# Reviewing a minibinder for a ParE-like toxin

The site on this target, a ParE-like toxin domain from a type II toxin-antitoxin system of Bacillota, poses a problem of mixed chemistry. Lysines and aspartates lie close to aromatic and aliphatic side chains, so a binder has to cover nonpolar surface without stranding charges. The binding changes and structures described here are computational predictions, not observations.

Target sequence: MALTCSSTKKMQKILKQVEKKNKKLYSEFNDQLSEIMNDPLTGARLKGDLNDFRSHDFKFQQVSLRICYAYHEDDQHVTLVYFGTRENFYRDVKRYVN

Starting binder, 90 residues: MEELLKELKEFVRAAKKSRKEAAKMLDSVDDKVEEMVESIPDEGEGKKSVKSYFIQILVALHRLANNPRNYERVVREIEELIELIEEKLQ

Backbone model:
Amino acid sequence: MALTCSSTKKMQKILKQVEKKNKKLYSEFNDQLSEIMNDPLTGARLKGDLNDFRSHDFKFQQVSLRICYAYHEDDQHVTLVYFGTRENFYRDVKRYVN
Amino acid sequence: MEELLKELKEFVRAAKKSRKEAAKMLDSVDDKVEEMVESIPDEGEGKKSVKSYFIQILVALHRLANNPRNYERVVREIEELIELIEEKLQ
């Protein structure tokens, strides 16, 4: 099975805003997504009860950014759940809705 | 929350009987799980666990939508996550 990717509805809304407001960041996101798709095990596992979630961190113009995803090897599928700053999750959510 | 858990159990029941019927329910169930995830604050440790279980259900729904290798296993994972949420709420 070839590796496939989907995004939650929250992630889709985040990406639409990034594409509209910051095309350079959107291009960088797609480059970083390609790295995840080349090796979905590269992201660090999140802690807690749910160890299947992973974080892929990178910097863009001095801002630290995170792509949170789940990888299920049996399905060969990556599900993208969040993109934003580590420290500003609440602010990113407000910006998305506003 | 109890209403969503009832709907998820109905989805699981449908998914065990018919992939076609489950597919018809999937977008609506996905919307409701997404709304639940948005409503749960990140702050509480116990609430984070429930939120994380709902996020895992959301991820499993996306797996079902993308032709998983073992459809029945993904359905059982959703069922198990529902049970975990119910245990946390006790």

The starting design laid acidic residues from helix 2 against target K9 and K10, while helix 3 ran across target T8, F53 and H72. Every change was made in the binder, and each mutant was compared with the template, the best design up to that point.

## 1. D27W and D42L

Binder D27 formed a salt bridge with target K9, and loop residue D42 had no lasting partner. Mutant and template were predicted to be about equivalent, so the template stood.

W27 found no regular contact, while L42 rested against target V93. Binder D30 also lost its bridge to K9, and L58 and R69 each lost a contact. Either these were modest losses or the new nonpolar contact offset them.

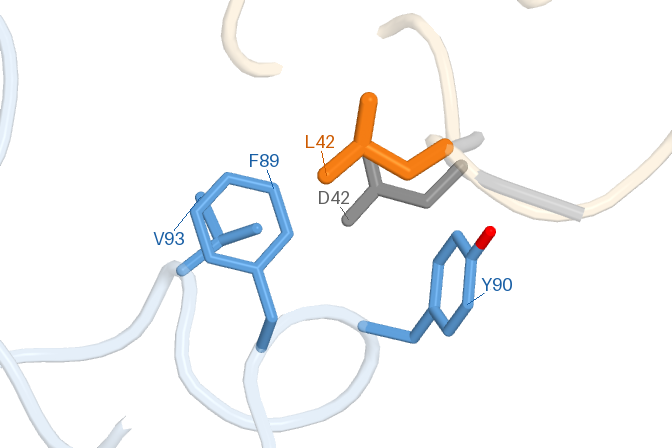
D42L near target F89, Y90 and V93, with the old side chain gray, the new one orange and target residues blue. Each close-up shows one of several predicted models, with close polar atoms joined by dashes; the text counts only contacts that most of the models share.

## 2. D31A and R63K

Binder D31 paired with target K9, while R63 lay against target H72, hydrogen-bonded to it and formed a salt bridge with D75. Predicted binding after these changes was greatly reduced, and both were dropped.

The mutant could not be placed reliably on the target. Alanine removes a charge, and lysine lacks arginine's flat, multiply hydrogen-bonding tip, so either change could have been responsible.

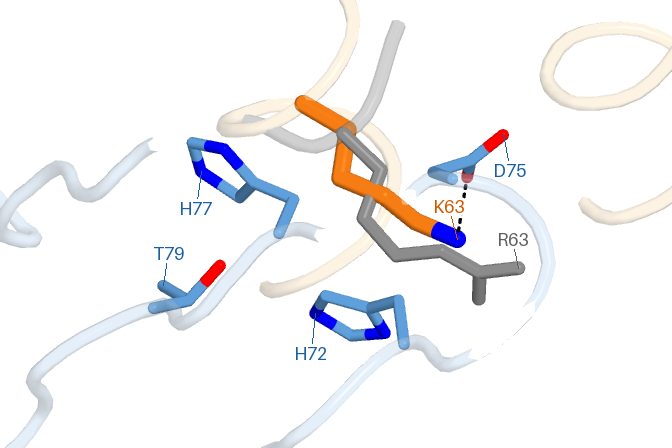
R63K with target H72, D75, H77 and T79.

## 3. I55L and R69M

In helix 3, I55 touched target F53. Loop residue R69 touched target M1 and D74 and made a backbone hydrogen bond with D75. The binder bearing both changes was predicted to engage the target more tightly, and it became the template.

L55 kept the F53 contact, and M69 lay against target M1 and D75. Leucine generally suits a helix better than isoleucine does, and methionine offers flexible, uncharged packing, but their contributions could not be separated.

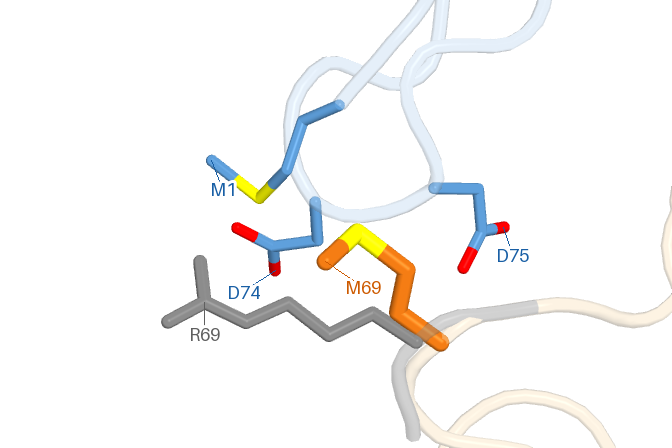
R69M with target M1, D74 and D75.

## 4. Q56N and R63S

Q56 in helix 3 leaned on target F53, and R63 held target H72 and D75. The computed change in binding was a large decrease, so neither was kept.

No trustworthy arrangement of the complex emerged. Both side chains became shorter, and serine could hardly span H72 and D75. A second large loss involving R63 cast suspicion on that position, without clearing Q56N.

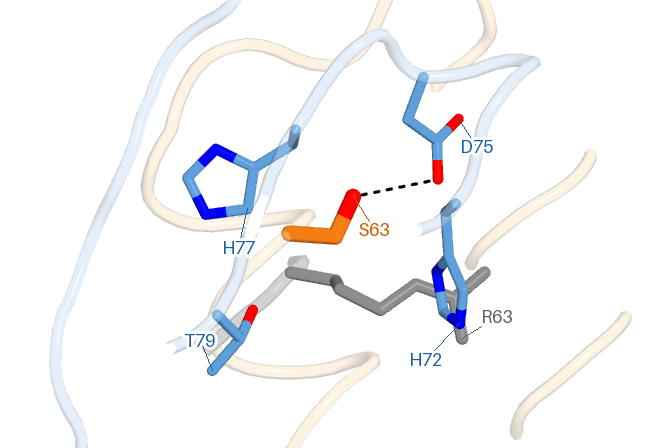
R63S with target H72, D75, H77 and T79.

## 5. E38I and K48F

E38 in helix 2 grazed target K10, and K48 in helix 3 touched target L50. This variant was expected to be about as able to bind as the template, which was retained.

I38 settled against K10 and F48 against target D49, while binder D30 lost its salt bridge to K9. Nonpolar groups beside charged residues may have had little to gain.

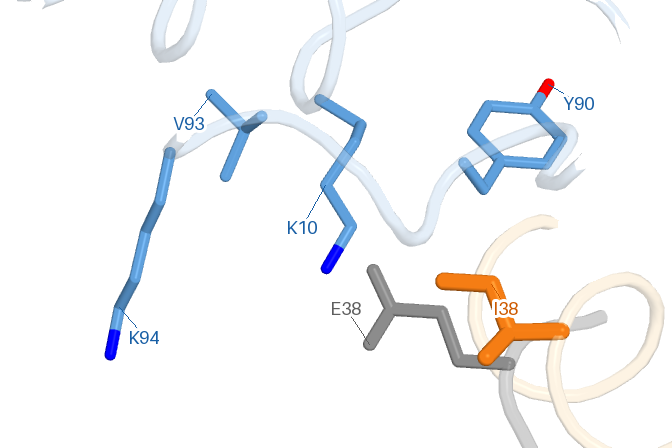
E38I with target K10, Y90, V93 and K94.

## 6. V37I and H62Q

V37 in helix 2 made no consistent contact, and H62 in helix 3 touched target T8. I read the prediction as a gain for binding, and both changes were carried forward.

I37 reached target Y96, and Q62 touched both T8 and T79. Binder Q56 gained a hydrogen bond to target D52, though E34 stopped resting on K10. Isoleucine's extra carbon and glutamine's flexible fit between two threonines were both plausible causes.

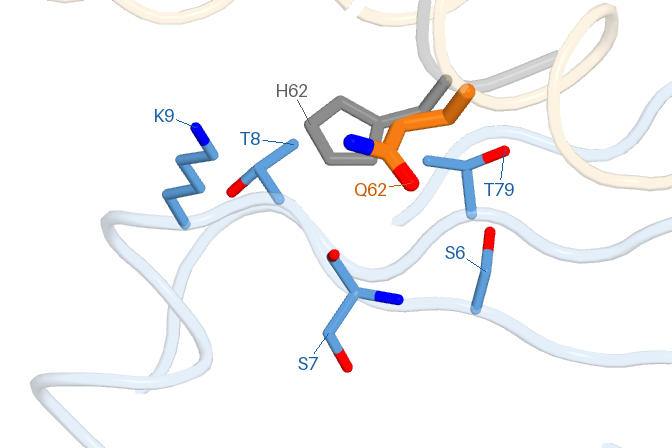
H62Q with target S6, S7, T8, K9 and T79.

## 7. D30G

D30 in helix 2 lay against target K9 and formed a salt bridge with it. Against the template, the mutant was predicted to be worse and was set aside.

G30 had no partner, and binder E34 lost a hydrogen bond to the K9 backbone. New contacts from binder D31 and L55 did not compensate. Since mutants 1 and 5 had lost the same bridge at no net cost, the missing packing or glycine's tendency to loosen a helix may have mattered more.

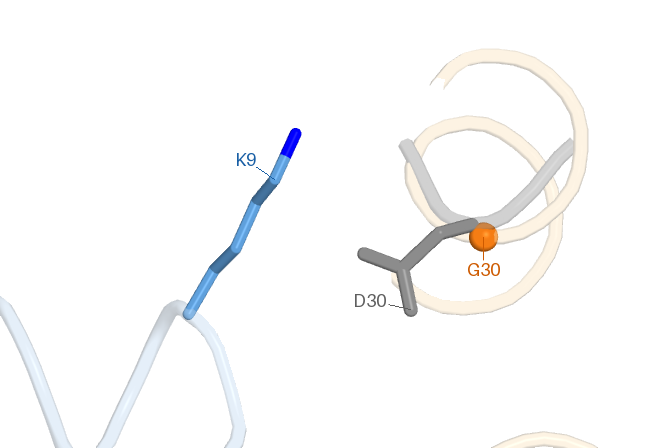
D30G beside target K9.

## 8. E45H

Loop residue E45 had no regular contact with the target. Predicted binding after the change was essentially unchanged, and the template stayed.

H45 was equally unengaged, which probably explains why removing the charge mattered so little.

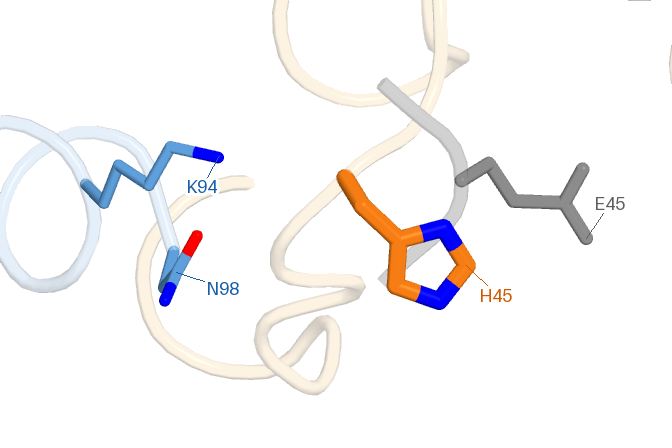
E45H with target K94 and N98.

## 9. N66V and R73H

N66 in helix 3 touched target H77, and R73 in helix 4 formed a salt bridge with target D74. The binder bearing these changes was modelled as holding the target less tightly, and it was discarded.

V66 still met H77, but H73 only brushed D74. Binder N70 gained a hydrogen bond to the D74 backbone, while E34 lost one to the backbone of target K10. A short, mostly neutral histidine was probably a poor partner for aspartate, although valine may also have contributed.

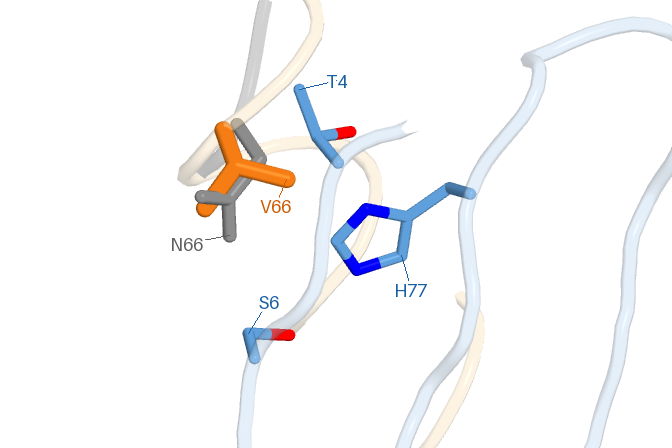
N66V with target T4, S6 and H77.

## 10. E45N and P68H

Of these two loop residues, E45 had no partner and P68 made only glancing contact with target D75. The predicted effect was a steep decrease in binding, and neither change was adopted.

The mutant had no dependable docked position. Because position 45 had tolerated histidine, P68H was the likelier cause. Proline's rigidity may have shaped the loop that presents binder M69.

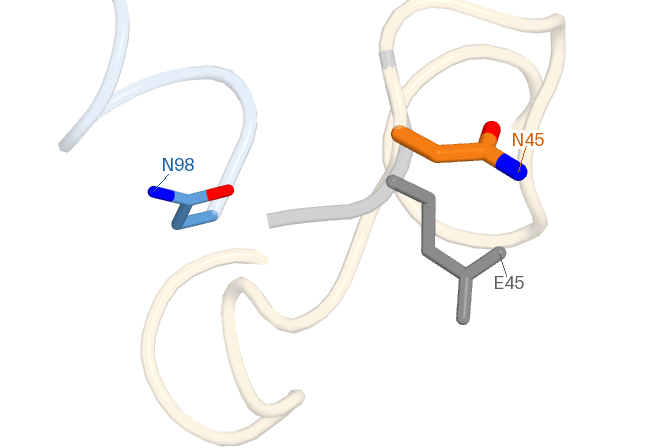
E45N near target N98.

## 11. D27N

D27 in helix 2 was salt-bridged to target K9. The variant was expected to bind just about as well as the template and did not replace it.

N27 hydrogen-bonded to K9, including through the backbone. Together with the tolerated tryptophan in mutant 1, this suggested that position 27 did not need a charge.

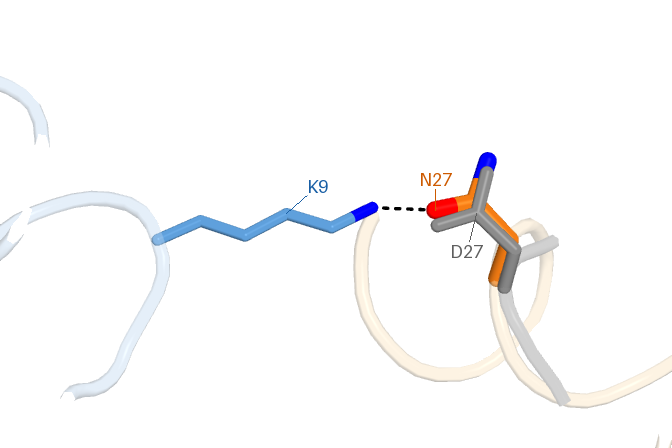
D27N beside target K9.

## 12. S49L and L55F

In helix 3, S49 hydrogen-bonded to target D49, and L55 touched target F53. As I read the prediction, this pair was a loss for binding, and it was not kept.

L49 scarcely reached D49. F55 spread across target F53, V81, Y96 and V97, while binder Q56 lost contact with target D52. The broader contact did not pay, perhaps because the ring displaced its neighbors or because leucine suited the acidic D49 poorly.

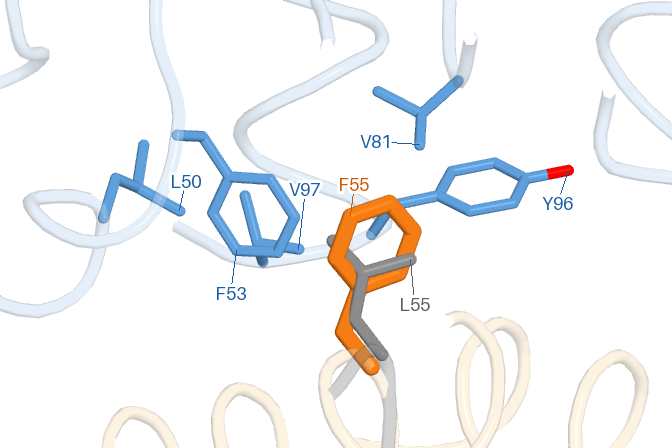
L55F with target L50, F53, V81, Y96 and V97.

## 13. K51F

K51 in helix 3 hydrogen-bonded to the backbone of target R95 and lay along Y96. Compared with the template, the mutant was predicted to be better, and it took over that role.

F51 rested on target V93. This single change suggested that covering nonpolar surface here was worth more than the hydrogen bond. Removing a positive charge near target K94 and R95 may also have helped.

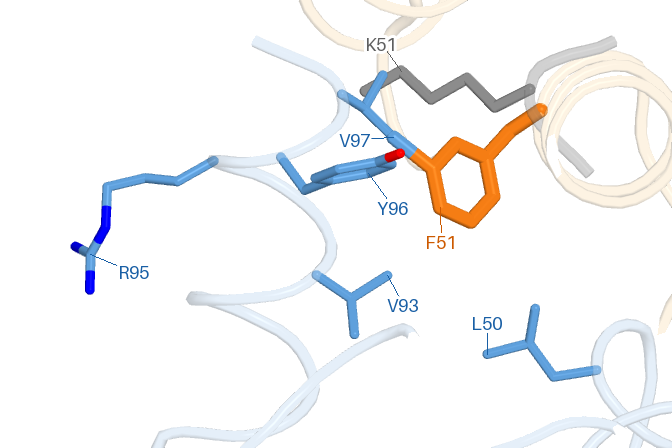
K51F with target L50, V93, R95, Y96 and V97.

## 14. V59L

V59 in helix 3 sat against target F53 and T79. Computed binding after the change was sharply reduced, so valine stayed.

L59 touched target A70 and H72 as well, and binder D31 and Q62 gained contacts. However, binder Q56 lost F53, and R63 lost its hydrogen bond to H72. The larger side chain apparently overfilled a snug space and disturbed the residues a helical turn to either side.

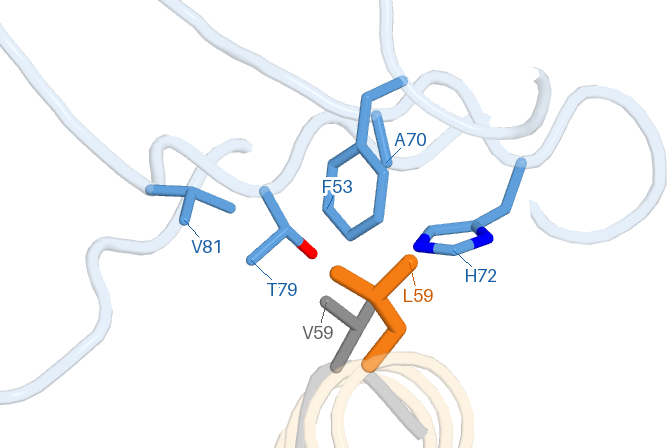
V59L with target F53, A70, H72, T79 and V81.

## 15. E34D and R63K

E34 in helix 2 hydrogen-bonded to the backbone of target K10, and R63 linked target H72 and D75. The binder bearing both changes was predicted to engage the target far less tightly and was dropped.

The shorter D34 hardly reached K10. K63 kept the D75 salt bridge and touched target H77, but lost H72, and binder M69 lost its backbone bond to D75. Charge alone seemed insufficient at position 63, although E34D remained a possible contributor.

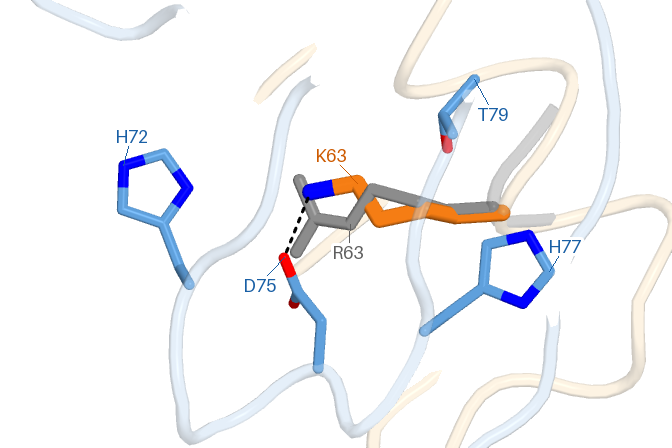
R63K with target H72, D75, H77 and T79.

## 16. K48R and L58R

In helix 3, K48 skimmed target D49, and L58 lay on target T8. The modelled change in binding was a large decrease, and the template was kept.

R48 touched target Y90 and R58 still met T8, but binder E34 and M69 lost hydrogen bonds to target K10 and D75. A partly buried positive charge near target K9 was a plausible cause, though K48R was not tested alone.

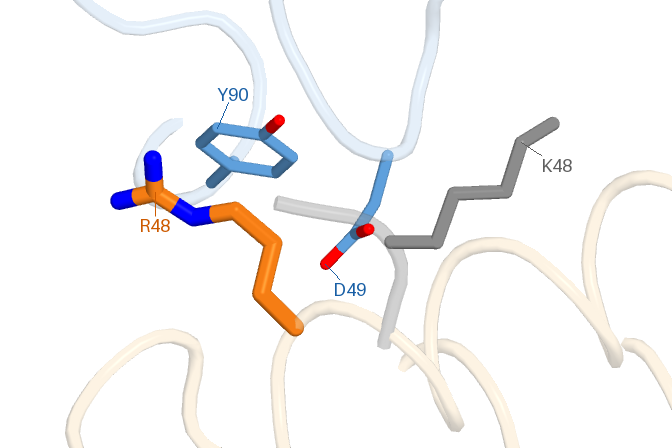
K48R with target D49 and Y90, the old binder overlaid on the new pose.

## 17. E34Q and I37K

In helix 2, E34 bonded to the target K10 backbone, while I37 no longer had a persistent contact. This variant was expected to be about as able to bind as the template, and it was not carried forward.

Q34 only grazed K10, and K37 found no partner. Binder L58 lost target T8, while D27, S49 and Q62 gained contacts. The E34 hydrogen bond thus appeared replaceable, which pointed further toward R63K as the cause in mutant 15.

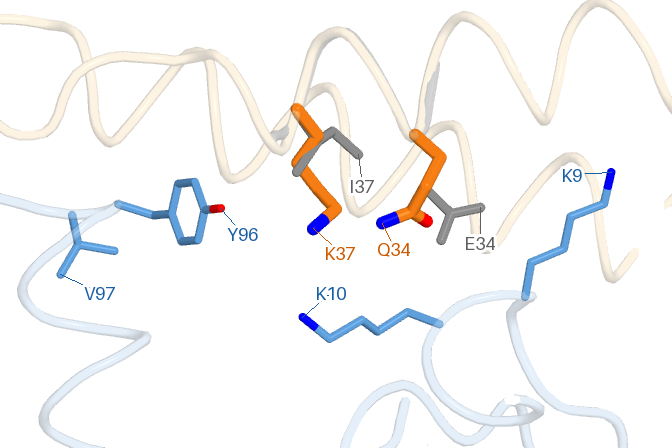
E34Q and I37K with target K9, K10, Y96 and V97.

## 18. E38A and S49A

E38 in helix 2 had no settled contact, and S49 in helix 3 by then only brushed target D49. I took the computed result as a gain for binding, and the mutant became the template.

The binder shifted on the target. A38 met target V97, while A49 remained marginal to D49. Binder I40 gained a backbone hydrogen bond with target K94, D42 reached Y90 and L55 reached F89, though V59 left F53. Small, helix-favoring alanines may have allowed a closer approach, but neither could be credited alone.

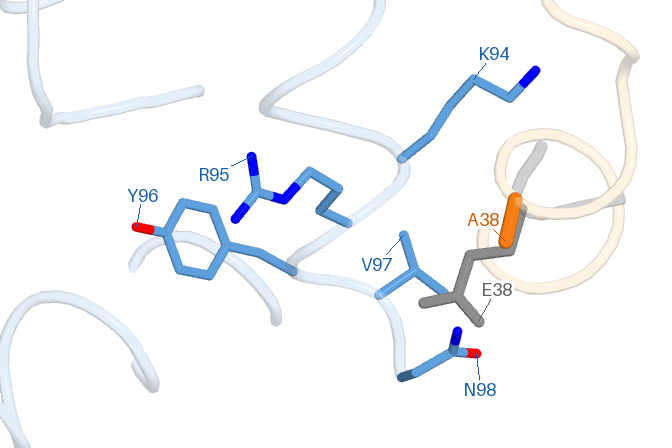
E38A with target K94, R95, Y96, V97 and N98.

## 19. E2K and L58E

E2 in helix 1 was not engaged with the target, and L58 rested on target T8. Against the template, the mutant was predicted to be far worse and was discarded.

K2 made no contact, and E58 still touched T8. Binder D42, S52 and M69 lost interactions with target Y90, D49 and D75, respectively. Both charges had now accompanied large predicted losses at position 58, suggesting a cost of burying either one.

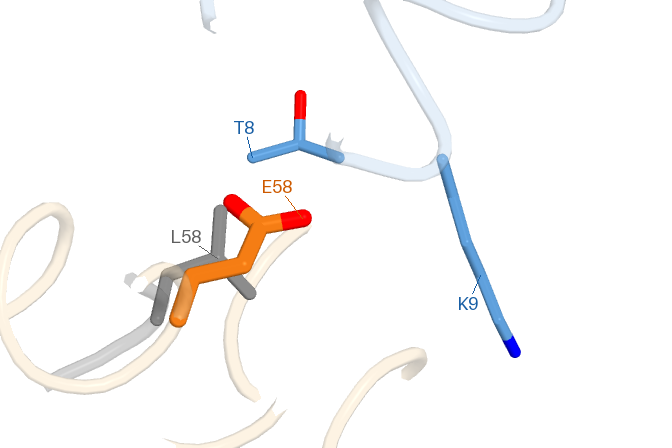
L58E with target T8 and K9.

## What this target wants

The best design was mutant 18, which carried V37I, E38A, S49A, K51F, I55L, H62Q and R69M. It was predicted to bind far better than the starting design, with a confidently modelled interface.

Final binder: MEELLKELKEFVRAAKKSRKEAAKMLDSVDDKVEEMIASIPDEGEGKKAVFSYFLQILVALQRLANNPMNYERVVREIEELIELIEEKLQ

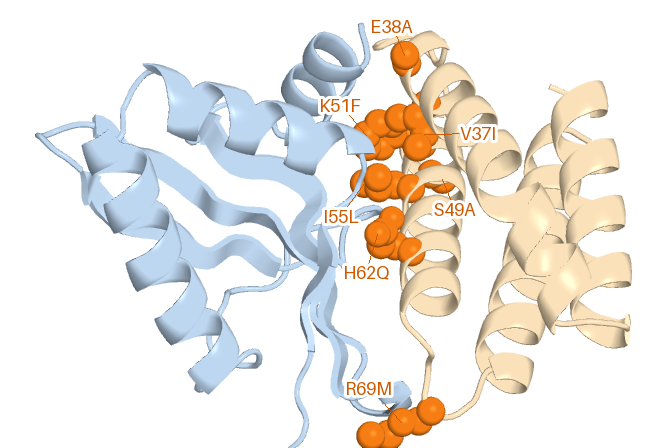
The final complex, with the target pale blue, the binder pale orange and side chains that differ from the start shown as orange spheres.

The predictions favored an interface carried by helix 3, with nonpolar side chains of the right size. Binder F51 covered target L50, F89, Y90, V93 and K94, while L55 met F53 and F89, L58 met T8, and V59 fitted against A70 and T79. The clearest evidence, from single changes, favored phenylalanine over lysine at 51 and valine over leucine at 59.

Around this core, the predictions favored polar side chains with reach: binder Q56 at target D52, Q62 at S7, T8 and T79, R63 at H72 and D75, and R73 at D74. Binder M69 also held D75. The acidic face of helix 2 complemented target K9 and K10, though positions 27 and 34 tolerated amides. Alanines at 38 and 49 accompanied a pose in which the intervening loop engaged target Y90 and K94.

The predictions argued against glycine at 30 and extra bulk at 59. On the less direct evidence of paired changes, they also argued against replacing R63 or P68, or placing a charge at 58. Broader contact from one side chain was not favored when its neighbors lost their hold.